Sequence changes in a minibinder for an Angomonas Hsp20-family protein

The target is a putative Hsp20/alpha crystallin family protein (HSP20-like domain found in ArsA) from Angomonas, possibly just one domain of it.

Target sequence: MFDFFMDRGGNFPAMDLLESADSYKLFADMPQVKKEDIKINTEEGNLLCISGKRISNYSNEDQHDIVFNERLFGSFKKCLRLREPINVDGVSAQFQDNVLSVTIPKVQSTKSKSFIDIN

Starting minibinder: GKDDDKYYAALAYLEDGDLMLDVFEDNDGEIEIMSDDLIKSHVKADDIDEAFDKAMKIVKEYLEEKLQ

Co-folded model of the target and the binder:
Amino acid sequence: MFDFFMDRGGNFPAMDLLESADSYKLFADMPQVKKEDIKINTEEGNLLCISGKRISNYSNEDQHDIVFNERLFGSFKKCLRLREPINVDGVSAQFQDNVLSVTIPKVQSTKSKSFIDIN
Amino acid sequence: GKDDDKYYAALAYLEDGDLMLDVFEDNDGEIEIMSDDLIKSHVKADDIDEAFDKAMKIVKEYLEEKLQ
């Protein structure tokens, strides 16, 4: 029972987060998730959140007993605190081949405050 | 009924100032576990967003206690 419970925890979607000077990139593996069910939002504390719902491809009407199941199904929301402020308006995402790809620009302070010296 | 209640597992991984909060449906869990790097709780909620809000409250309270 307890080993089974630990095997079900916290592993979907599997994610990679990459960082450069200007942006973050996030990749998430999302088999059996519909694009229209995916939400990307920010929360207080500079959290980037990915949520959705993974649909099981079997049910109890299959007339088979579960011997074991390692795949997580149902609703999920996974949030990561990013260390640098992001430009939410510039976030873009693509969902292709069951992979969510998110590009997340960082805030550039000099760009938000542009003063031009008159020569 | 009682069997219509929805429960969510909430896992918070806390490492070197980083936070990852994982919330997902889990109607079978009943045990709350807290350790140095992992907070695990089950919360009753009508949907994933409510579950997340409850989970964030638990995480914030834990972090405040640990700072004392």
């Amino acid at each position: 029972m307890f080993d089974f419970f630990m095997d079900r925890g916290g592993n979907f979607p599997a994610m990679d987060l990459l960082e450069s000077a200007d942006s973050y990139k996030l990749f998430a593996d999302m088999p059996q998730v519909k694009k229209e069910d995916i939400k990307i939002n920010t929360e207080e504390g500079n959290l980037l959140c990915i949520s959705g719902k993974r649909i099981s491809n079997y049910s109890n009407e299959d007339q088979h007993d579960i011997v074991f199941n390692e795949r997580l199904f149902g609703s999920f929301k996974k949030c990561l605190r990013l260390r640098e402020p992001i430009n939410v308006d510039g976030v873009s995402a693509q969902f292709q081949d069951n992979v969510l790809s998110v590009t997340i620009p960082k805030v550039q302070s000099t760009k938000s405050k542009s003063f031009i010296d008159i020569n | 009924g009682k069997d219509d209640d929805k429960y969510y597992a909430a896992l918070a991984y806390l490492e070197d100032g980083d936070l990852m909060l994982d919330v997902f449906e889990d109607n079978d869990g009943e045990i709350e576990i807290m350790s140095d790097d992992l907070i695990k709780s089950h919360v009753k909620a009508d949907d994933i967003d409510e579950a997340f809000d409850k989970a964030m409250k638990i995480v914030k309270e834990y972090l405040e206690e640990k700072l004392q």

Every structure and every statement about binding here is computed, not measured.

Step 1 is D18P + L63E. The binder's loop residue Asp18 forms a salt bridge with target Arg83, while helix residue Leu63 has no steady contact. Predicted binding is improved, and this becomes the parent sequence. In a shifted pose, Pro18 touches target Leu17 and takes over from binder Leu19 in backbone hydrogen bonding to target Arg81, which Glu63 grazes. Proline may stiffen the loop usefully, though either change could be responsible.

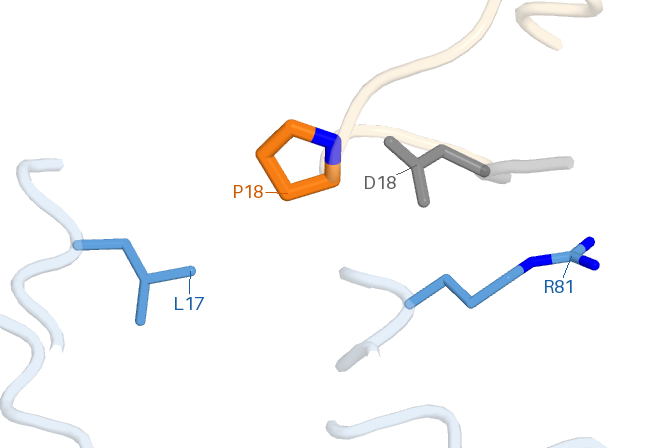
D18P near target Leu17 and Arg81, with the old binder laid onto the new pose, the old side chain gray, the new one orange and target residues blue. Only one of the repeated predictions is pictured each time, with dashes for its possible hydrogen bonds; the text counts only contacts that most of the models share.

Step 2 is D22N + E25Y, both on the binder's second strand. Asp22 rests against target Lys78, and Glu25 lies on target Gly74 and Ser75, hydrogen bonding to the serine. The calculation disfavors the pair and gives no reliable pose. Losing two negative charges along a lysine-bearing target strand is a plausible cause.

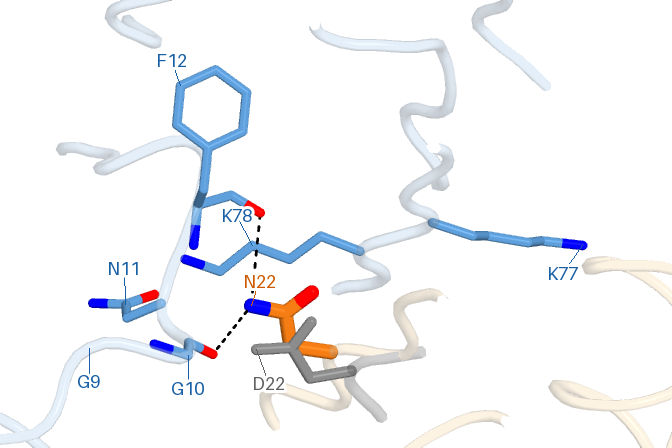
D22N near target Asn11, Lys77 and Lys78.

Step 3 is P18D + E25S. Binder Pro18 contacts target Leu17 and Arg81, and Glu25 sits at target Gly74 and Ser75. The variant is predicted to bind more weakly, with its placement uncertain. Serine may be too short to replace glutamate, but undoing the proline could also contribute.

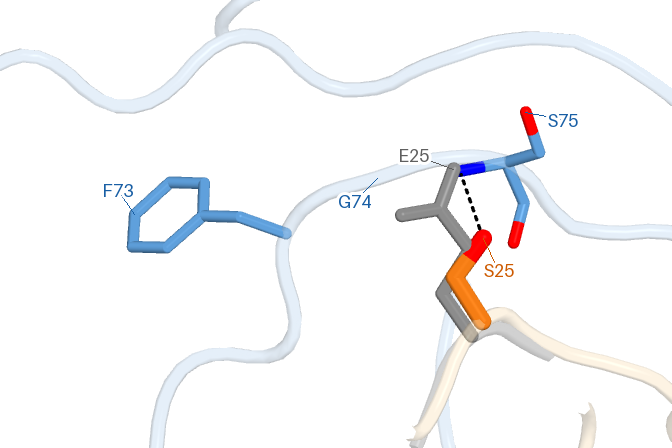
E25S beside target Phe73, Gly74 and Ser75.

Step 4 is D22S + E25A, at the binder's contacts with target Lys78 and with Gly74 and Ser75, respectively. Predicted binding is reduced, and the complex is not modelled with confidence. Small replacements fail here as larger ones did in step 2, which hints that the acidic groups matter.

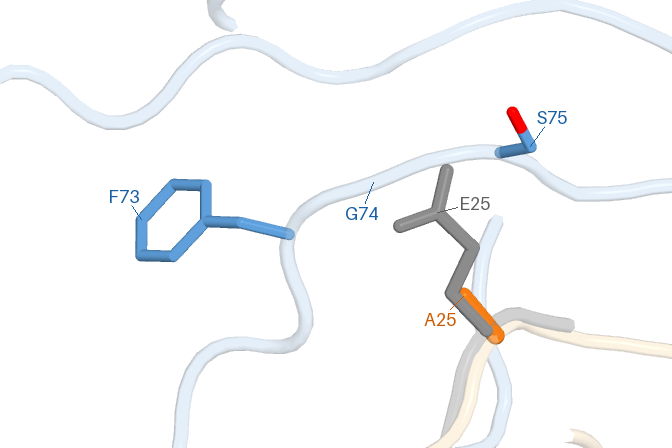
E25A beside target Phe73, Gly74 and Ser75.

Step 5 is Y8A + I48L. Tyr8, on the binder's first strand, brushes target Ser75, and Ile48, on its helix, lies against target Ser75, Phe76 and Lys77. This is expected to be a weaker binder. No dependable pose emerges, so the lost ring and the reshaped helix contact both remain suspects.

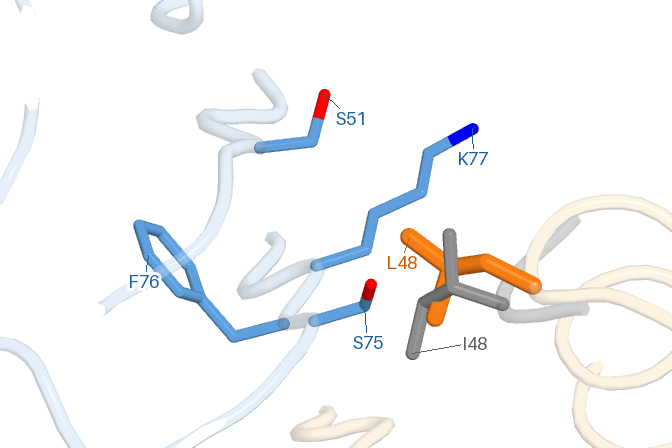
I48L near target Ser75, Phe76 and Lys77.

Step 6 is D26H + I48V. Binder loop residue Asp26 has no consistent contact, and Ile48 covers target Ser75 through Lys77. The calculation strongly disfavors this variant and cannot place it reliably. Valine is only slightly smaller than isoleucine, and the old contacts do not explain so large a drop.

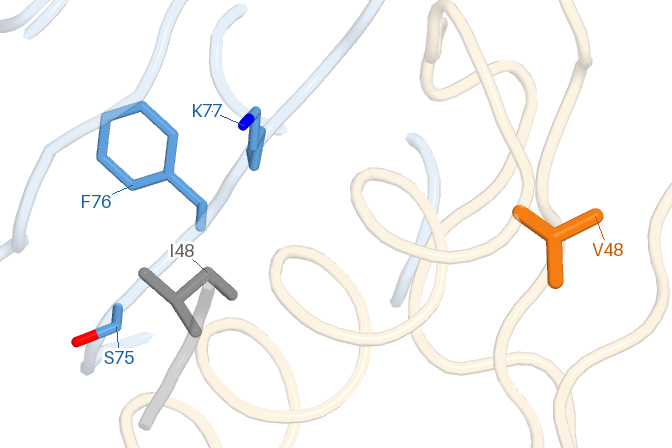
I48V near target Ser75, Phe76 and Lys77, with the variant laid onto the parent's pose.

Step 7 is A10I + F24M. Binder Ala10 has no steady partner on the target, while Phe24, on the second strand, touches target Gly9, Leu72 and Phe76. The modelled interaction gets much stronger, and both changes are kept. The pose shifts, and Met24 nestles among target Phe12, Leu72, Phe73 and Phe76. The backbones of binder Glu15, Asp16 and Leu19 now hydrogen bond to target Arg81, while Pro18 loses its Leu17 contact. Flexible methionine may fit this aromatic patch better than a rigid ring, although Ile10, still without a target contact, could help from within the binder.

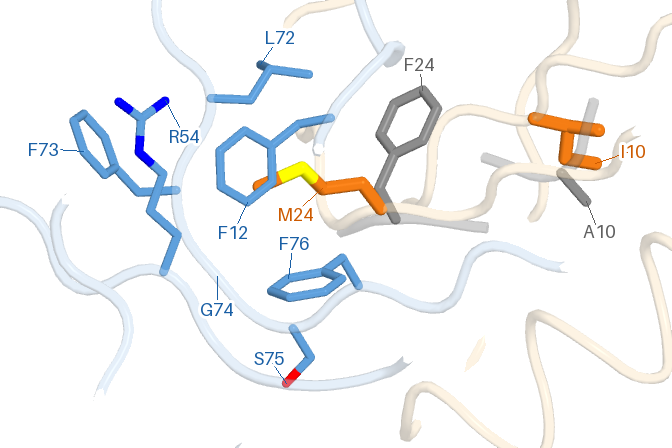
F24M and A10I, with target Phe12, Leu72, Phe73 and Phe76 among the residues drawn.

Step 8 is L21M + I48A. Binder Leu21 pairs with target Cys79 through its backbone, and Ile48 still spans target Ser75 through Lys77. The result is predicted to bind more tightly and becomes the parent sequence. Met21 keeps the backbone pairing, and Ala48 touches only Ser75 and Phe76. Binder Val23 now packs against target Lys77 and Tyr8 against Ser75, though Glu25 loses some hydrogen bonding to Ser75 and Asp49 comes near the like-charged target Glu43. Alanine may let the binder settle closer, but its effect cannot be separated from that of Met21.

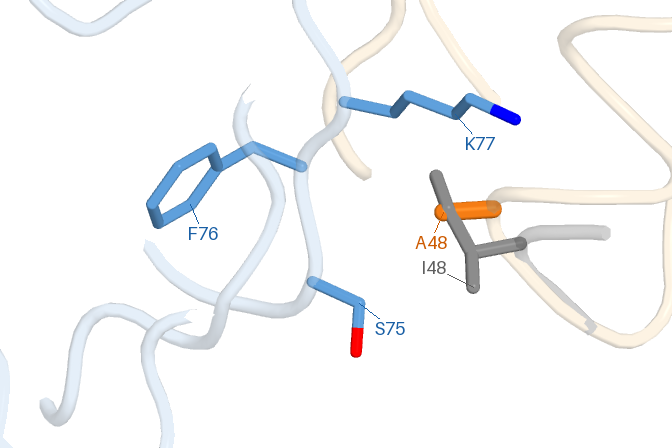
I48A near target Ser75, Phe76 and Lys77.

Step 9 is D22Q + M56N. By now binder Asp22 hydrogen bonds to target Asn11 and forms a salt bridge with Lys78, while helix residue Met56 grazes target Leu47. Predicted binding is sharply reduced. In an altered pose, Gln22 hydrogen bonds to Lys78 and the backbone of target Gly10 and Phe12, and Asn56 has no steady contact. These neutral bonds apparently do not replace the salt bridge, and a polar residue at 56 may also unsettle the helix packing.

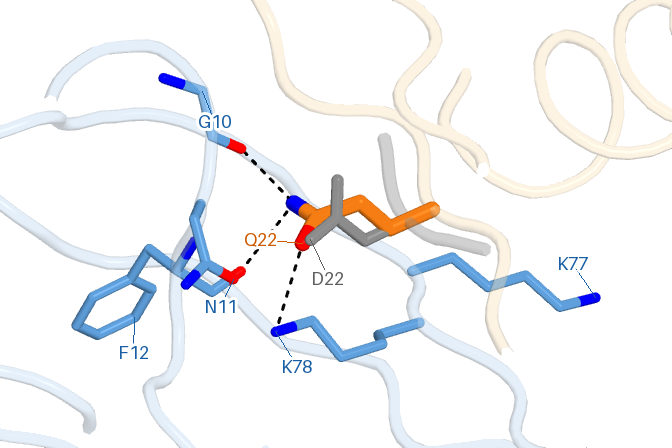
D22Q near target Gly10, Asn11, Phe12 and Lys78.

Step 10 is L19F + M56S. Binder Leu19 pairs backbone to backbone with target Arg81, and Met56 lightly touches target Leu47. The modelled interaction gets weaker. Phe19 preserves the pairing and Ser56 loses the light touch. So little changes at the interface that the cost may lie in the binder's own packing.

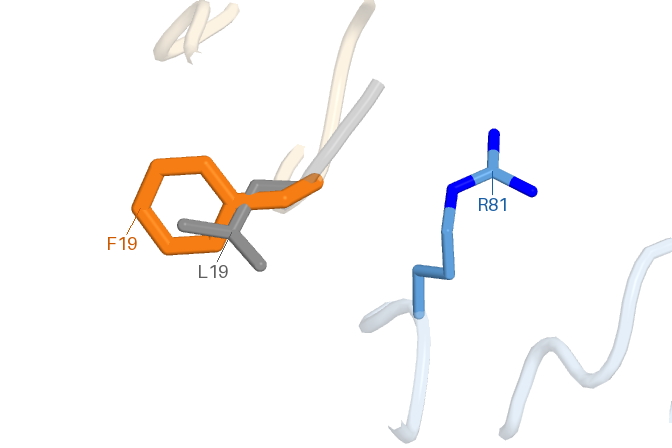
L19F beside target Arg81.

Step 11 is D22L + V23I. Binder Asp22 links target Asn11 and Lys78, and Val23 pairs with and packs against target Lys77. The pair is strongly disfavored by the calculation. Ile23 keeps the valine's contacts, but Leu22 merely leans on Asn11 and Lys78, and the pose moves, breaking the backbone hydrogen bond from binder Ala9 to Asn11. The likeliest reason is that leucine offers neither charge nor hydrogen bonds to these polar partners.

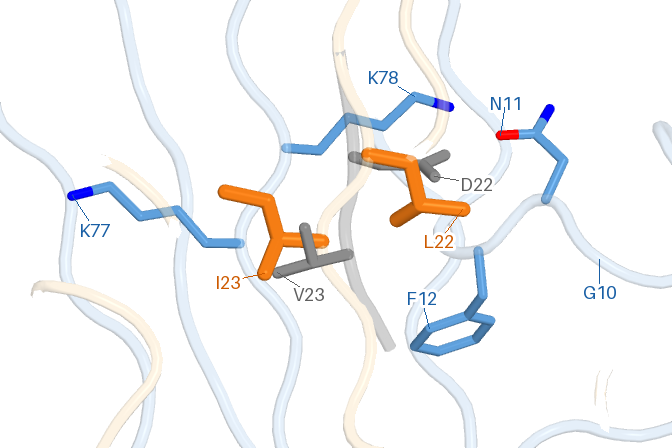
D22L and V23I near target Asn11, Lys77 and Lys78.

Step 12 is P18W + D26L, in the loops flanking the binder's second strand. The Pro18 backbone hydrogen bonds to target Arg81, and Asp26 now touches target Leu72. The variant is expected to be a much weaker binder, and no trustworthy pose is found. Proline and aspartate both suit turns, so bulky hydrophobic replacements may distort these loops.

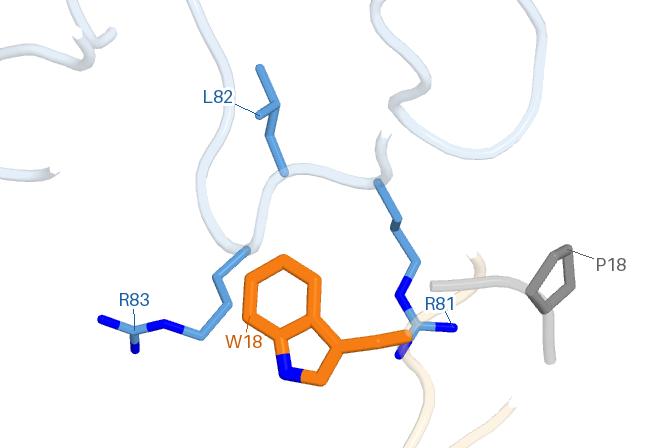
P18W near target Arg81, Leu82 and Arg83, with the variant laid onto the parent's pose.

Step 13 is Y8E + E25N. Both binder residues touch target Ser75, and Glu25 also pairs with its backbone and lies on Gly74. Predicted binding falls steeply, leaving the binder's position unresolved. Changing both neighbors of Ser75 probably loosens this end of the strand pairing.

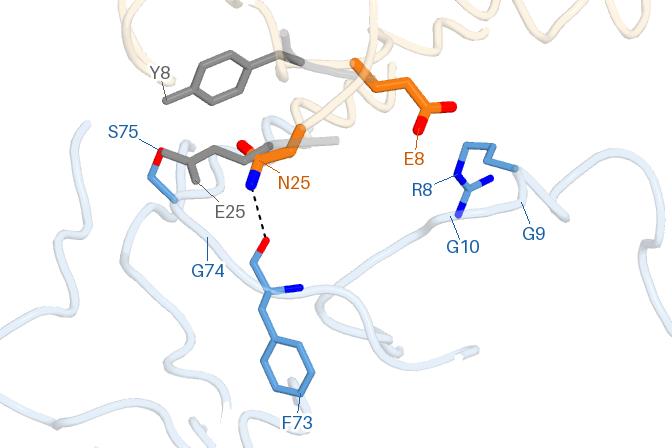
E25N and Y8E, with target Phe73, Gly74 and Ser75 among the residues drawn.

Step 14 is V23Q + F52E. Binder Val23 pairs with and packs against target Lys77, and helix residue Phe52 lies across target Lys77 and Cys79. The modelled interaction gets far weaker, with no convincing pose. Although glutamate might seem a good partner for lysine, this site appears to need nonpolar cover over the lysine's hydrocarbon stem and the cysteine.

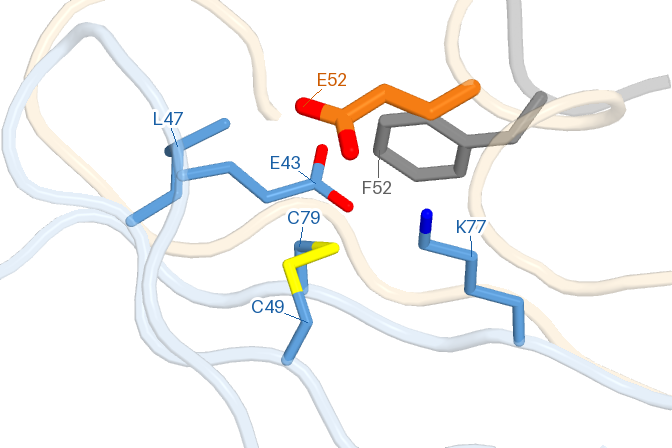
F52E near target Glu43, Lys77 and Cys79, with the variant laid onto the parent's pose.

Step 15 is D26P + A48P. Binder Asp26 touches target Leu72, and Ala48 sits against target Ser75 and Phe76. The variant is predicted to bind much more weakly and cannot be positioned with confidence. Proline restricts the backbone and lacks an amide hydrogen, so it could disturb the loop, the helix or both.

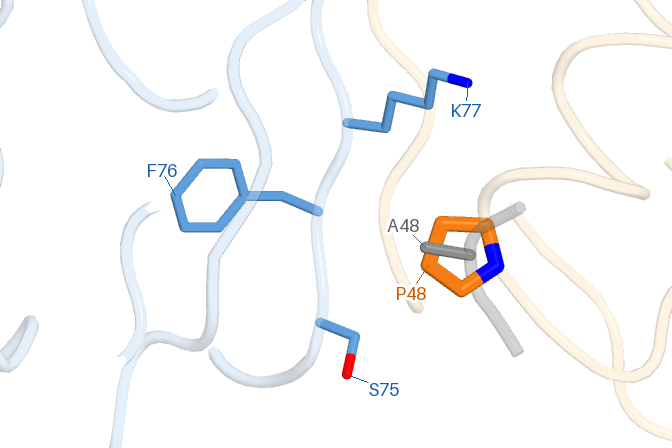
A48P near target Ser75, Phe76 and Lys77.

Step 16 is M20R + E25Y. Binder Met20 packs against target Lys78 and Leu80, and Glu25 against Gly74 and Ser75. Predicted binding is greatly reduced. Arg20 trades that packing for a positive charge close to Lys78, while Tyr25 keeps the backbone pairing but no longer packs on Ser75. Binder Ala9 and Asp22 also lose their hydrogen bonds to target Asn11. Charge repulsion is a likely contributor, though the tyrosine may share the blame.

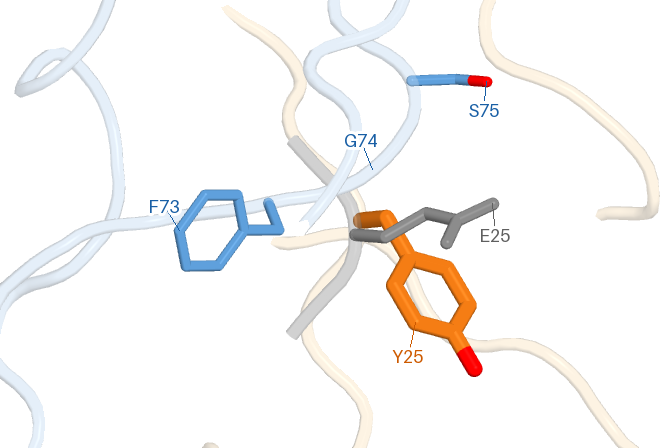
E25Y beside target Phe73, Gly74 and Ser75.

Step 17 is S35E + K40R, on the binder's third and fourth strands, where neither residue has a steady target contact. The calculation favors the pair, and it is carried forward. Glu35 still has no partner on the target, and Arg40 just reaches target Gly9 and Asn11. Binder Leu19 gains packing against target Arg81 as Pro18 loses its hydrogen bond there. These small differences do not clearly explain the gain.

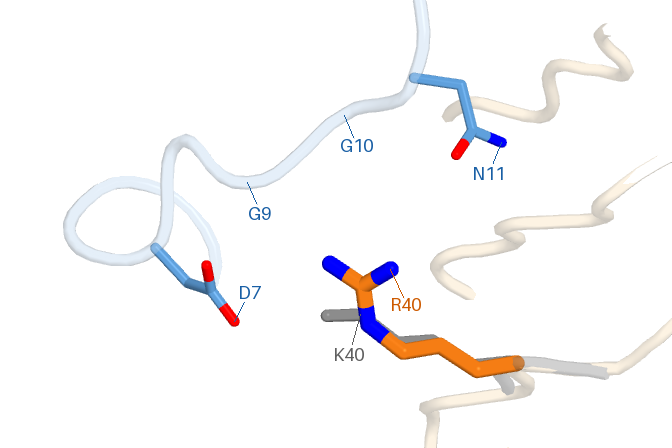
K40R near target Asp7, Gly9, Gly10 and Asn11.

Step 18 is Y8N + I33E. Binder Tyr8 rests on target Ser75, and Ile33, on the third strand, has no steady target contact. This is expected to be a far weaker binder, and its pose is unreliable. As in steps 5 and 13, removing the tyrosine ring accompanies loss of the pose, although a charge at 33 could also strain the binder's sheet.

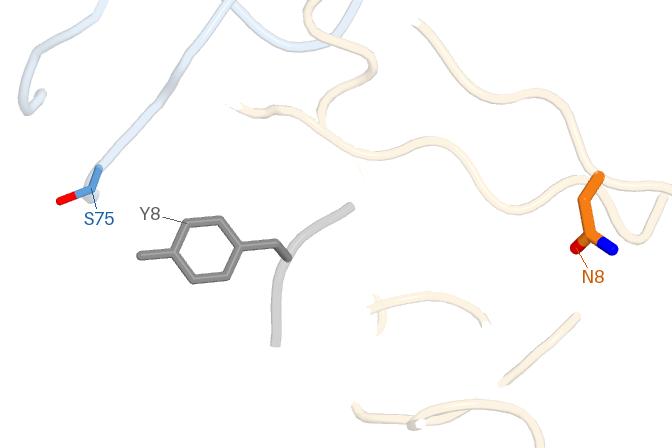
Y8N near target Ser75, with the variant laid onto the parent's pose.

Step 19 is D22Q + I33E. Binder Asp22 bonds to target Asn11 and Lys78, while Ile33 has no regular contact. The modelled interaction gets weaker. Gln22 again turns to the backbone of target Gly10 and Phe12 and gives up the salt bridge, which probably accounts for some of the loss. Glu33 makes no steady contact, yet the complex keeps a defined pose, pointing to Y8N as the more damaging change in step 18.

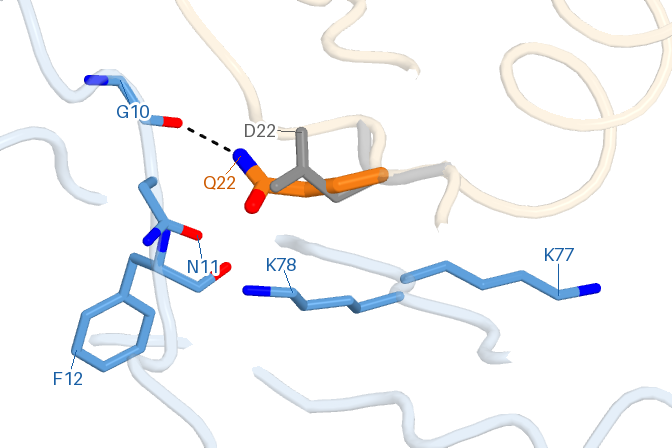
D22Q near target Gly10, Asn11, Phe12 and Lys78.

The best design overall comes from step 17 and carries A10I + D18P + L21M + F24M + S35E + K40R + I48A + L63E. It has a confidently modelled interface and is predicted to bind much more tightly than the starting minibinder.

Final sequence: GKDDDKYYAILAYLEDGPLMMDVMEDNDGEIEIMEDDLIRSHVKADDADEAFDKAMKIVKEYEEEKLQ

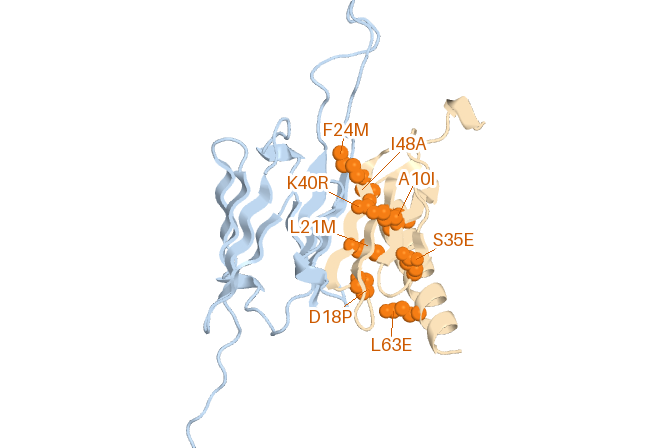
The whole final complex, with the target pale blue, the binder pale orange and side chains that differ from the start shown as orange spheres.

For this target, the predictions favor a binder strand that pairs with the target's edge strand, with binder positions 19, 21, 23 and 25 bonded to the backbone of target Arg81, Cys79, Lys77 and Ser75. Along that strand they favor nonpolar Met20 over target Lys78 and Leu80, a short acidic Asp22 between Asn11 and Lys78, Val23 against Lys77, a flexible hydrophobic Met24 in the patch around Phe12, Leu72, Phe73 and Phe76, and Glu25 at Gly74 and Ser75. Around it they favor the ring of binder Tyr8 on target Ser75, a small Ala48 at Ser75 and Phe76, and aromatic Phe52 across Lys77 and Cys79, with acidic Glu15 and Asp49 forming salt bridges to target Arg81 and Lys77.

The calculations disfavor variants that remove the acid at binder position 22 or 25, lose the ring at 8, put a positive charge at 20, make 23 and 52 polar, or place bulky residues in the loops at 18 and 26 or prolines at 26 and 48. Since every change was tested alongside another, each preference is an inference, best supported at positions 8, 22 and 25, where several different replacements all accompany weaker predicted binding.